# Fitting a minibinder to a YgjP-like protein

How does a small helical protein hold on to a surface where arginines lie beside greasy and aromatic side chains? Charges and polar groups must find partners to replace the water they give up, while nonpolar groups must fit without crowding. The target posing this problem is a YgjP-like metallopeptidase domain-containing protein from Actinomycetes.

Target sequence: MAEESVEVRRSKRRTRTVTAYRDGDTIVVLIPARMTKKEEAHWVAEMQSRLLRSETRRRSPARESDAALLERCGELTARYLRGGPSPRSIRWVPPMRTRWASCTPVDRTIRVSERLRDVPSWVLDYVIVHELAHLQEAGHGPEFWALVRKYPRTDRAIGYLEGLSAAAGWSMEED

Starting binder, 65 residues: QKYTQEDLEFLIADAAFTAQEESPELTYRQFRSMVLNGQFDELLEKSPELADWLAKIKKVKKSLQ

All structures and binding effects here are computed predictions, not laboratory measurements. Each candidate mutates the binder and is compared with the parent sequence, the best design up to that point.

## Candidate 1

What is the expected effect of Asp14 to Gly, Phe17 to Tyr and Glu25 to Leu together?

Prediction: Binding diminishes, and the binder cannot be placed reliably. In the parent, first-helix Asp14 forms a salt bridge with target Arg14, while Phe17 rests against target Ala20, Met47, Arg50 and Leu51. Loop residue Glu25 has no lasting partner. Losing the charge pair or burying a hydroxyl could hurt, but the mutations cannot be judged separately.

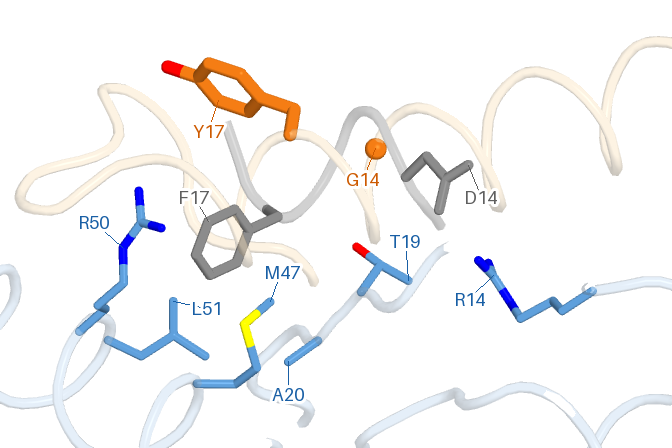
Phe17 to Tyr and Asp14 to Gly near target Arg14, Met47 and Arg50, with old side chains gray, new ones orange and target residues blue. The close-ups each come from a single predicted structure, whose polar contacts are dashed; the description keeps to bonds found in a majority of the models.

## Candidate 2

How does binding shift, if at all, with Phe17 to Met?

Prediction: It shifts downward, leaving no dependable pose. Flexible methionine may fill the patch around target Met47 and Leu51 less well than the ring in this setting.

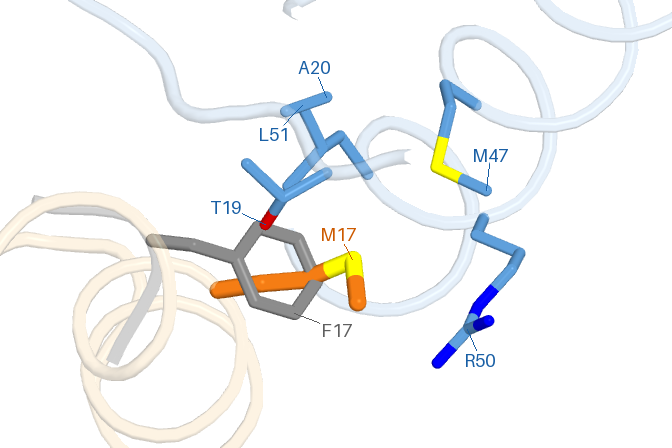
Phe17 to Met beside target Ala20, Met47 and Leu51.

## Candidate 3

Do Phe10 to Asn, Phe17 to Met and Glu22 to Gln bring about stronger binding?

Prediction: Yes, and this becomes the parent sequence. Phe10 leans on target Arg13 and Arg14, whereas Asn10 hydrogen-bonds to target Ser11 and Arg14. The binder repositions, settling Met17 against target Thr19, Ala20 and Met47. Binder Glu6 trades its salt bridge with target Arg13 for a hydrogen bond to Ser11. Position 22 stays unengaged. Since Met17 alone is unfavorable, the gain seems to depend on one or both accompanying mutations.

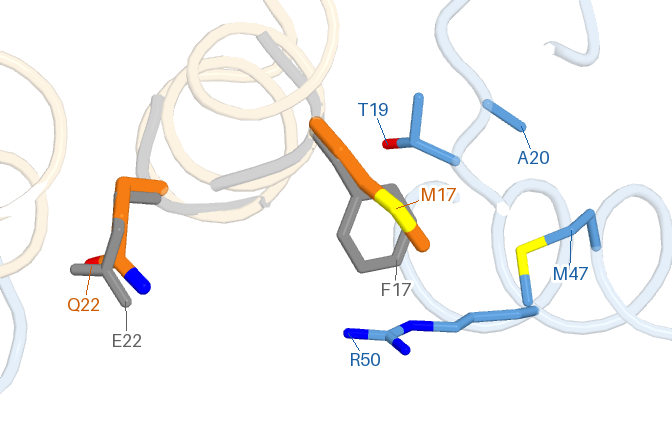
Phe17 to Met and Glu22 to Gln, with target Thr19, Ala20, Met47 and Arg50.

## Candidate 4

What should Glu45 to Asp do to binding?

Prediction: Essentially nothing, so the parent stays. This third-helix position keeps its charge, and neither side chain holds on to the target.

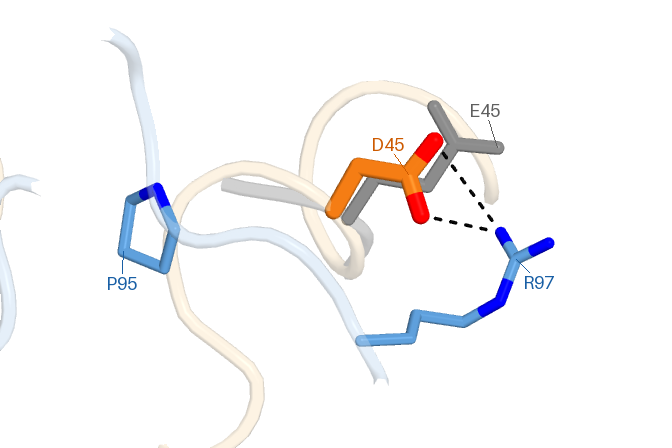
Glu45 to Asp, with target Pro95 and Arg97.

## Candidate 5

Which way does binding move with Asp7 to Gln?

Prediction: Sharply downward, with no trustworthy placement. First-helix Asp7 forms a salt bridge with Arg13 in a target loop. Neutral glutamine cannot supply that charge, which probably explains the loss.

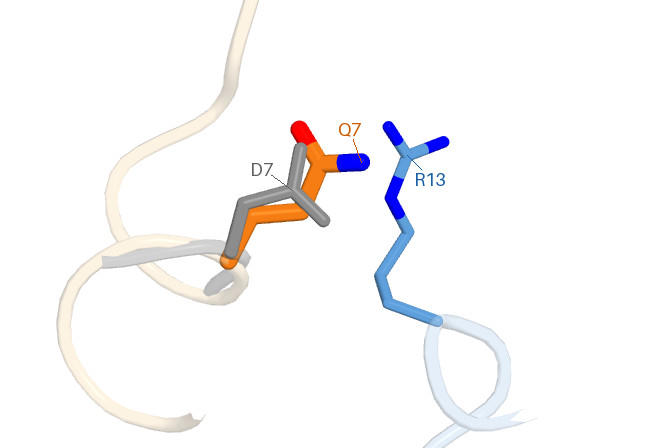
Asp7 to Gln beside target Arg13.

## Candidate 6

Does Glu49 to Ser strengthen binding?

Prediction: No, it roughly matches the parent, which is retained. Neither residue at this fourth-helix position engages the target consistently, so the charge appears dispensable.

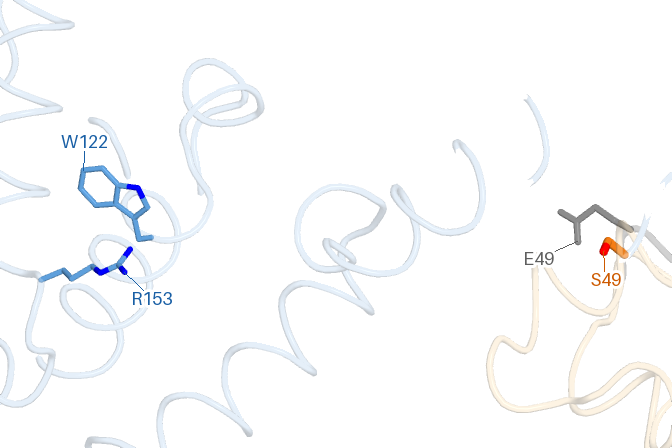
Glu49 to Ser, with target Trp122 and Arg153.

## Candidate 7

What effect is expected from Glu6 to Gln?

Prediction: Binding diminishes greatly, and the pose becomes uncertain. Glu6 hydrogen-bonds to target Ser11 and lies against Arg13. Glutamine has nearly the same shape, suggesting that negative charge matters beside this basic loop.

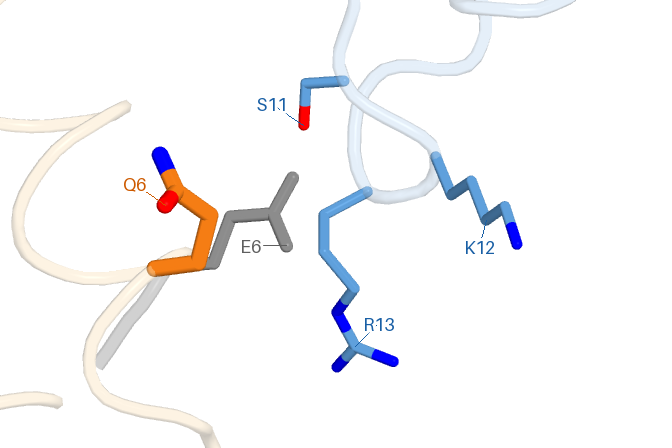
Glu6 to Gln near target Ser11, Lys12 and Arg13.

## Candidate 8

Does binding shift with Lys2 to Tyr?

Prediction: It drops steeply, and no reliable complex emerges. Lys2, in the binder's opening loop, only grazes target Arg13, so its contacts do not explain the drop.

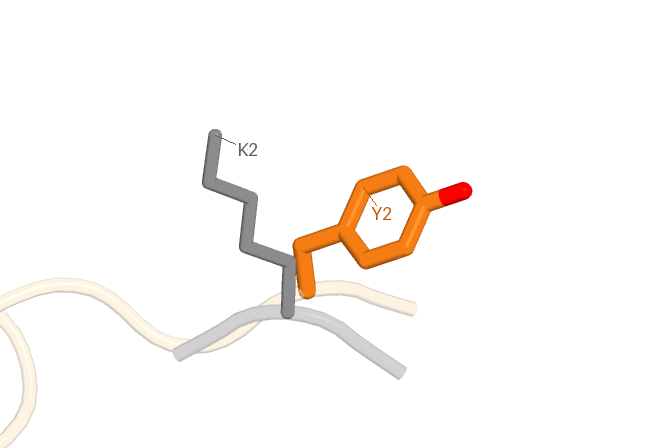
Lys2 to Tyr, with no target residue near enough to draw.

## Candidate 9

Does Gln30 to Glu give stronger binding than the parent sequence?

Prediction: Yes, and Glu30 is carried forward. Neither side chain at this second-helix position has a steady partner, although binder Glu6 gains a hydrogen bond to the backbone of target Lys12. Added negative charge may suit the arginine-rich surface, but no direct contact accounts for the gain.

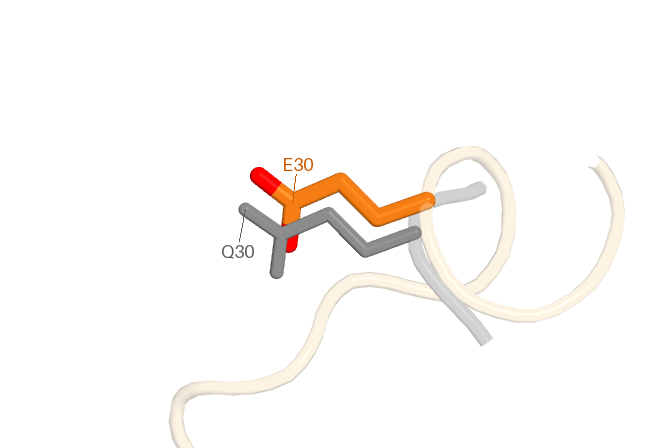
Gln30 to Glu, with no target residue near enough to draw.

## Candidate 10

What is the expected effect of Met17 to Phe?

Prediction: Binding diminishes. Met17 rests on target Thr19 and Ala20, while the restored ring meets Leu51 instead. The binder moves, and its Glu21 loses a salt bridge with target Arg50. Set beside candidate 2, this suggests that the preferred side chain depends on the rest of the binder.

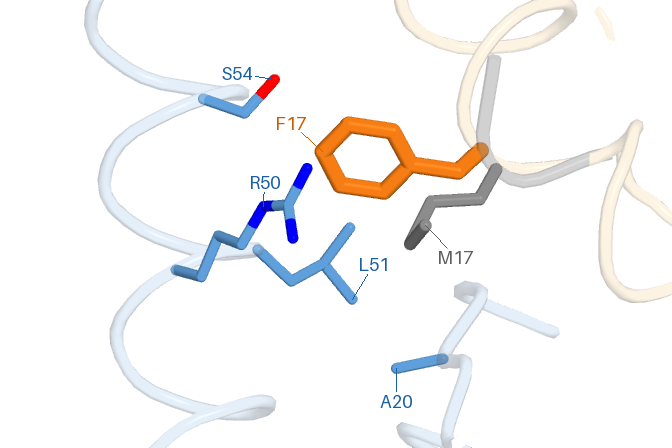
Met17 to Phe among target Ala20, Arg50, Leu51 and Ser54.

## Candidate 11

How does binding respond to Ala13 to Lys?

Prediction: It falls a long way, with no credible pose. First-helix Ala13 nestles against Tyr21 and Leu30 on the target's strands. A long, charged side chain probably cannot fit this close, nonpolar contact.

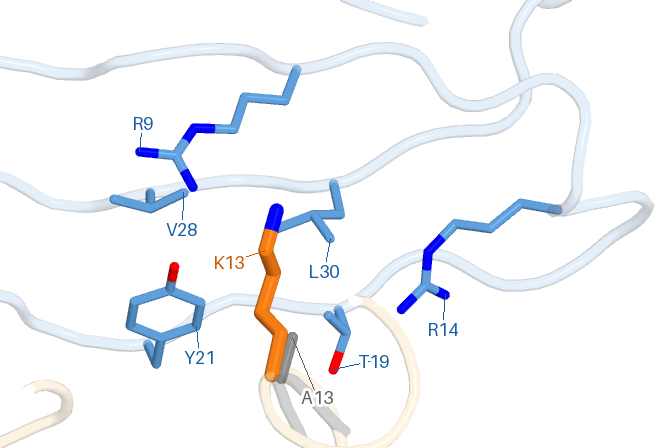
Ala13 to Lys near target Arg14, Tyr21 and Leu30.

## Candidate 12

Does Glu6 to Lys bring about stronger binding?

Prediction: No, binding weakens greatly and the placement is unresolved. Glu6 accepts hydrogen bonds from target Ser11 and the Lys12 backbone. Lysine cannot do so and would bring positive charge toward target Arg13, consistent with the preference for an acid in candidate 7.

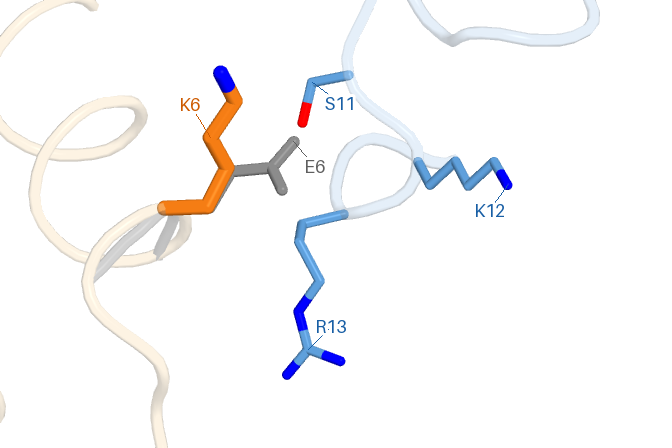
Glu6 to Lys near target Ser11, Lys12 and Arg13.

## Candidate 13

What should we expect from Ala16 to Ser?

Prediction: Weaker binding. First-helix Ala16 sits against target Tyr21, which serine merely brushes. The binder shifts, losing contacts that include Glu6 with target Lys12 and Ala13 with target Leu30. A methyl group seems to suit the ring better than a hydroxyl.

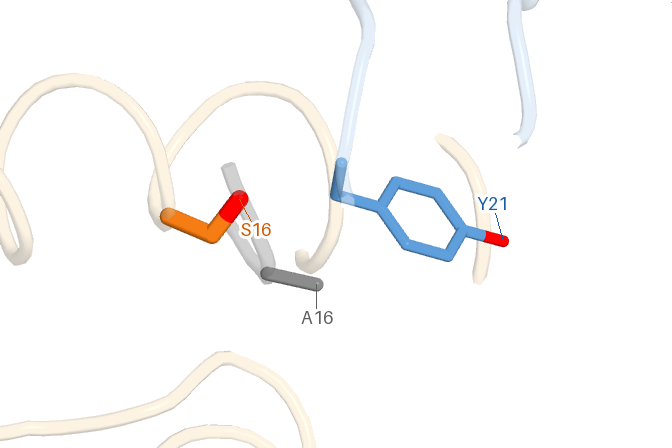
Ala16 to Ser beside target Tyr21.

## Candidate 14

How does binding shift with Pro24 to Asp?

Prediction: Strongly upward, making this the parent sequence. Pro24, in the loop after the first helix, rests on target Arg58. In the adjusted pose, Asp24 hydrogen-bonds to the side chain and backbone of target Ser121 and lies against Trp122, while its own backbone bonds to target Arg153. A short carboxylate is well suited to accepting hydrogen bonds at the start of a helix, which may explain the gain.

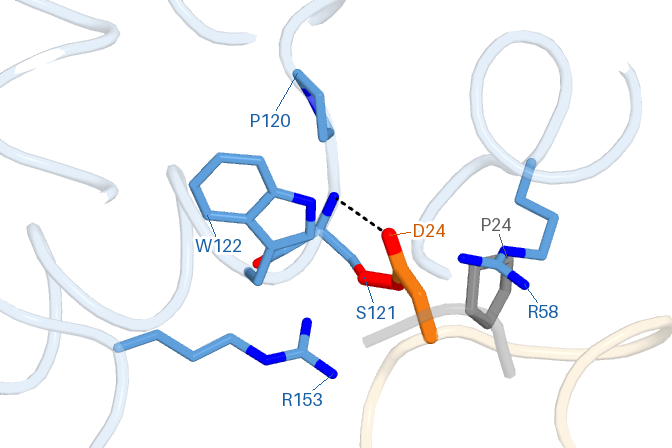
Pro24 to Asp, with target Arg58, Ser121, Trp122 and Arg153.

## Candidate 15

Is binding stronger with Asp7 to Asn?

Prediction: No, it weakens. Asn7 still touches target Arg13, but the salt bridge disappears, and a new contact between binder Met17 and target Arg50 does not compensate. As with glutamine, the missing charge is the likely cause.

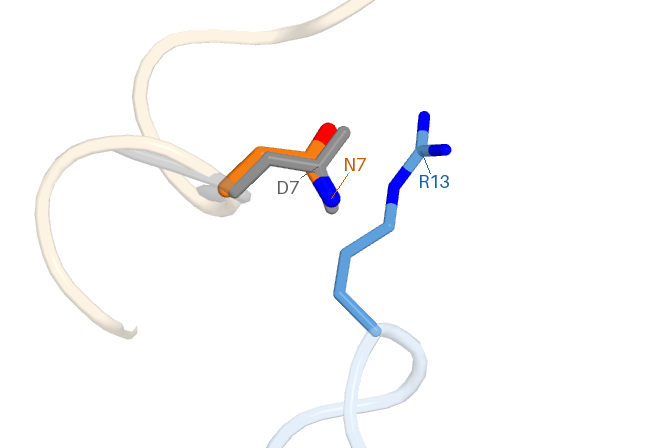
Asp7 to Asn beside target Arg13.

## Candidate 16

What effect should Asp24 to Glu have?

Prediction: Binding diminishes greatly. Glu24 gives up the contacts with target Ser121, Trp122 and Arg153 and only skims Arg58. The charge is unchanged, so the extra methylene probably spoils the hydrogen-bond geometry.

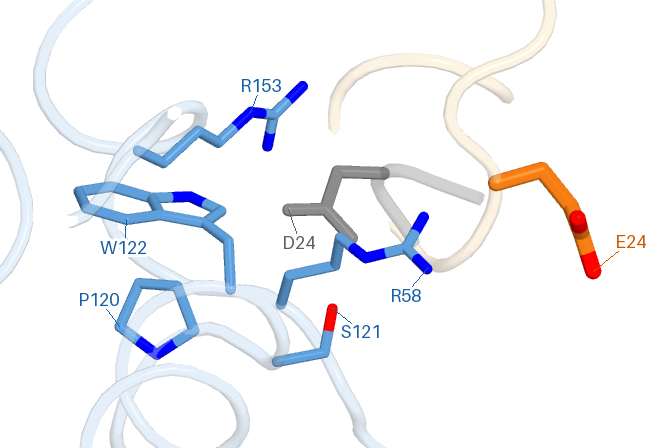
Asp24 to Glu, with target Arg58, Ser121, Trp122 and Arg153.

## Candidate 17

Where does binding go with Asp24 to Ile, Glu25 to Pro and Met34 to Leu?

Prediction: Far downward. Ile24 lacks aspartate's hydrogen bonds and just grazes target Arg58 and Tyr160. Pro25 replaces Glu25's salt bridge to target Arg72 with packing against Asp118, Val119 and Tyr160. Second-helix position 34, previously unengaged, meets target Ala167. The binder moves, and its Asp7, Ala13 and Ala16 lose contacts. The new packing seems a poor exchange, though no single mutation can be blamed.

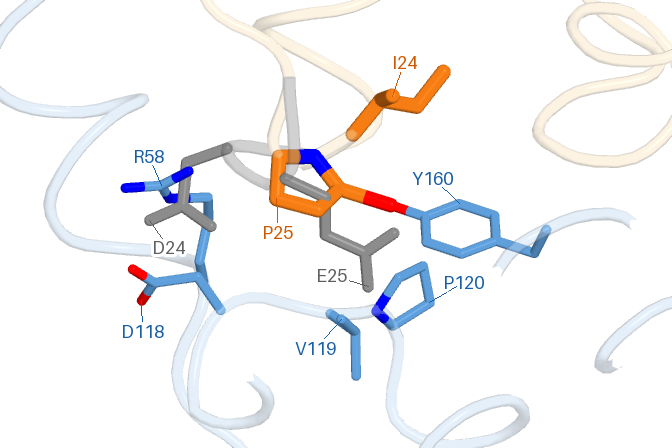
Glu25 to Pro and Asp24 to Ile near target Arg58, Asp118, Val119 and Tyr160.

## Candidate 18

Does Asp41 to Ser bring about stronger binding?

Prediction: No, binding weakens markedly and the pose shifts. Neither residue at this third-helix position makes lasting contact with the target, so the contacts leave the result unexplained.

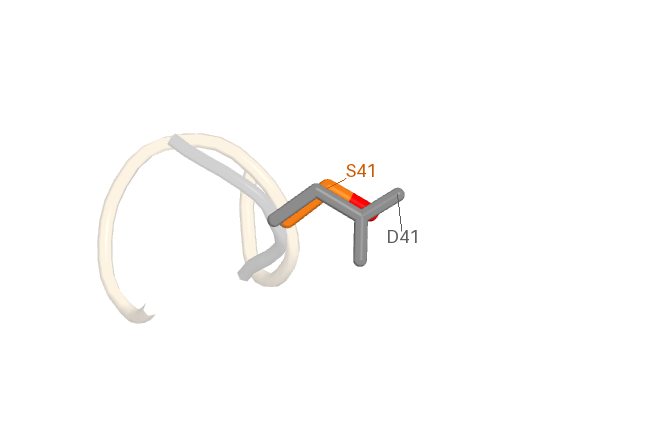
Asp41 to Ser, with no target residue near enough to draw.

## What this target wants

The best design is candidate 14, which carries Phe10 to Asn, Phe17 to Met, Glu22 to Gln, Pro24 to Asp and Gln30 to Glu. It is predicted to bind far better than the starting binder, with a confidently modelled interface.

Final sequence: QKYTQEDLENLIADAAMTAQEQSDELTYREFRSMVLNGQFDELLEKSPELADWLAKIKKVKKSLQ

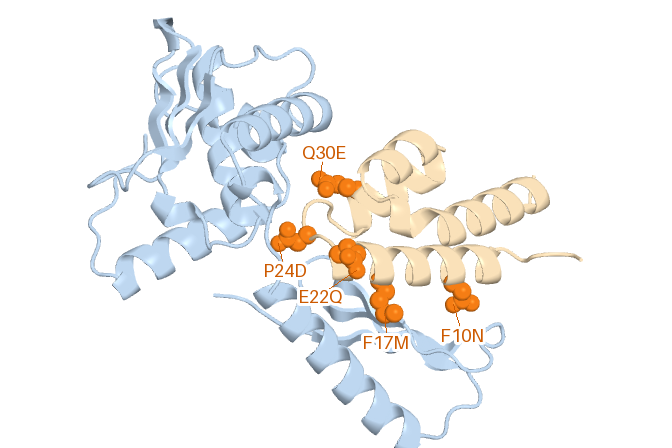
The final complex, with the target pale blue, the binder pale orange and side chains that differ from the start as orange spheres.

Along the binder's first helix, the predictions favor acids at positions 6 and 7 and polar Asn10 facing the target's Ser11 to Arg14 segment. They favor small, nonpolar alanines at 13 and 16 against target Tyr21, and Met17 in this final setting. Binder Asp14 and Glu21 pair with target Arg14 and Arg50, though neither is tested alone.

Beyond that helix, the clearest predicted preference is for short, acidic Asp24 at target Ser121. Glu30 is also favored, and in the final model it hydrogen-bonds to target Tyr80.

The predictions argue against neutralizing positions 6 or 7, putting lysine at 6 or 13, adding a hydroxyl at 16, or lengthening Asp24. Positions 45 and 49 tolerate the mutations tried, but Lys2 and Asp41 are best kept despite making little or no contact.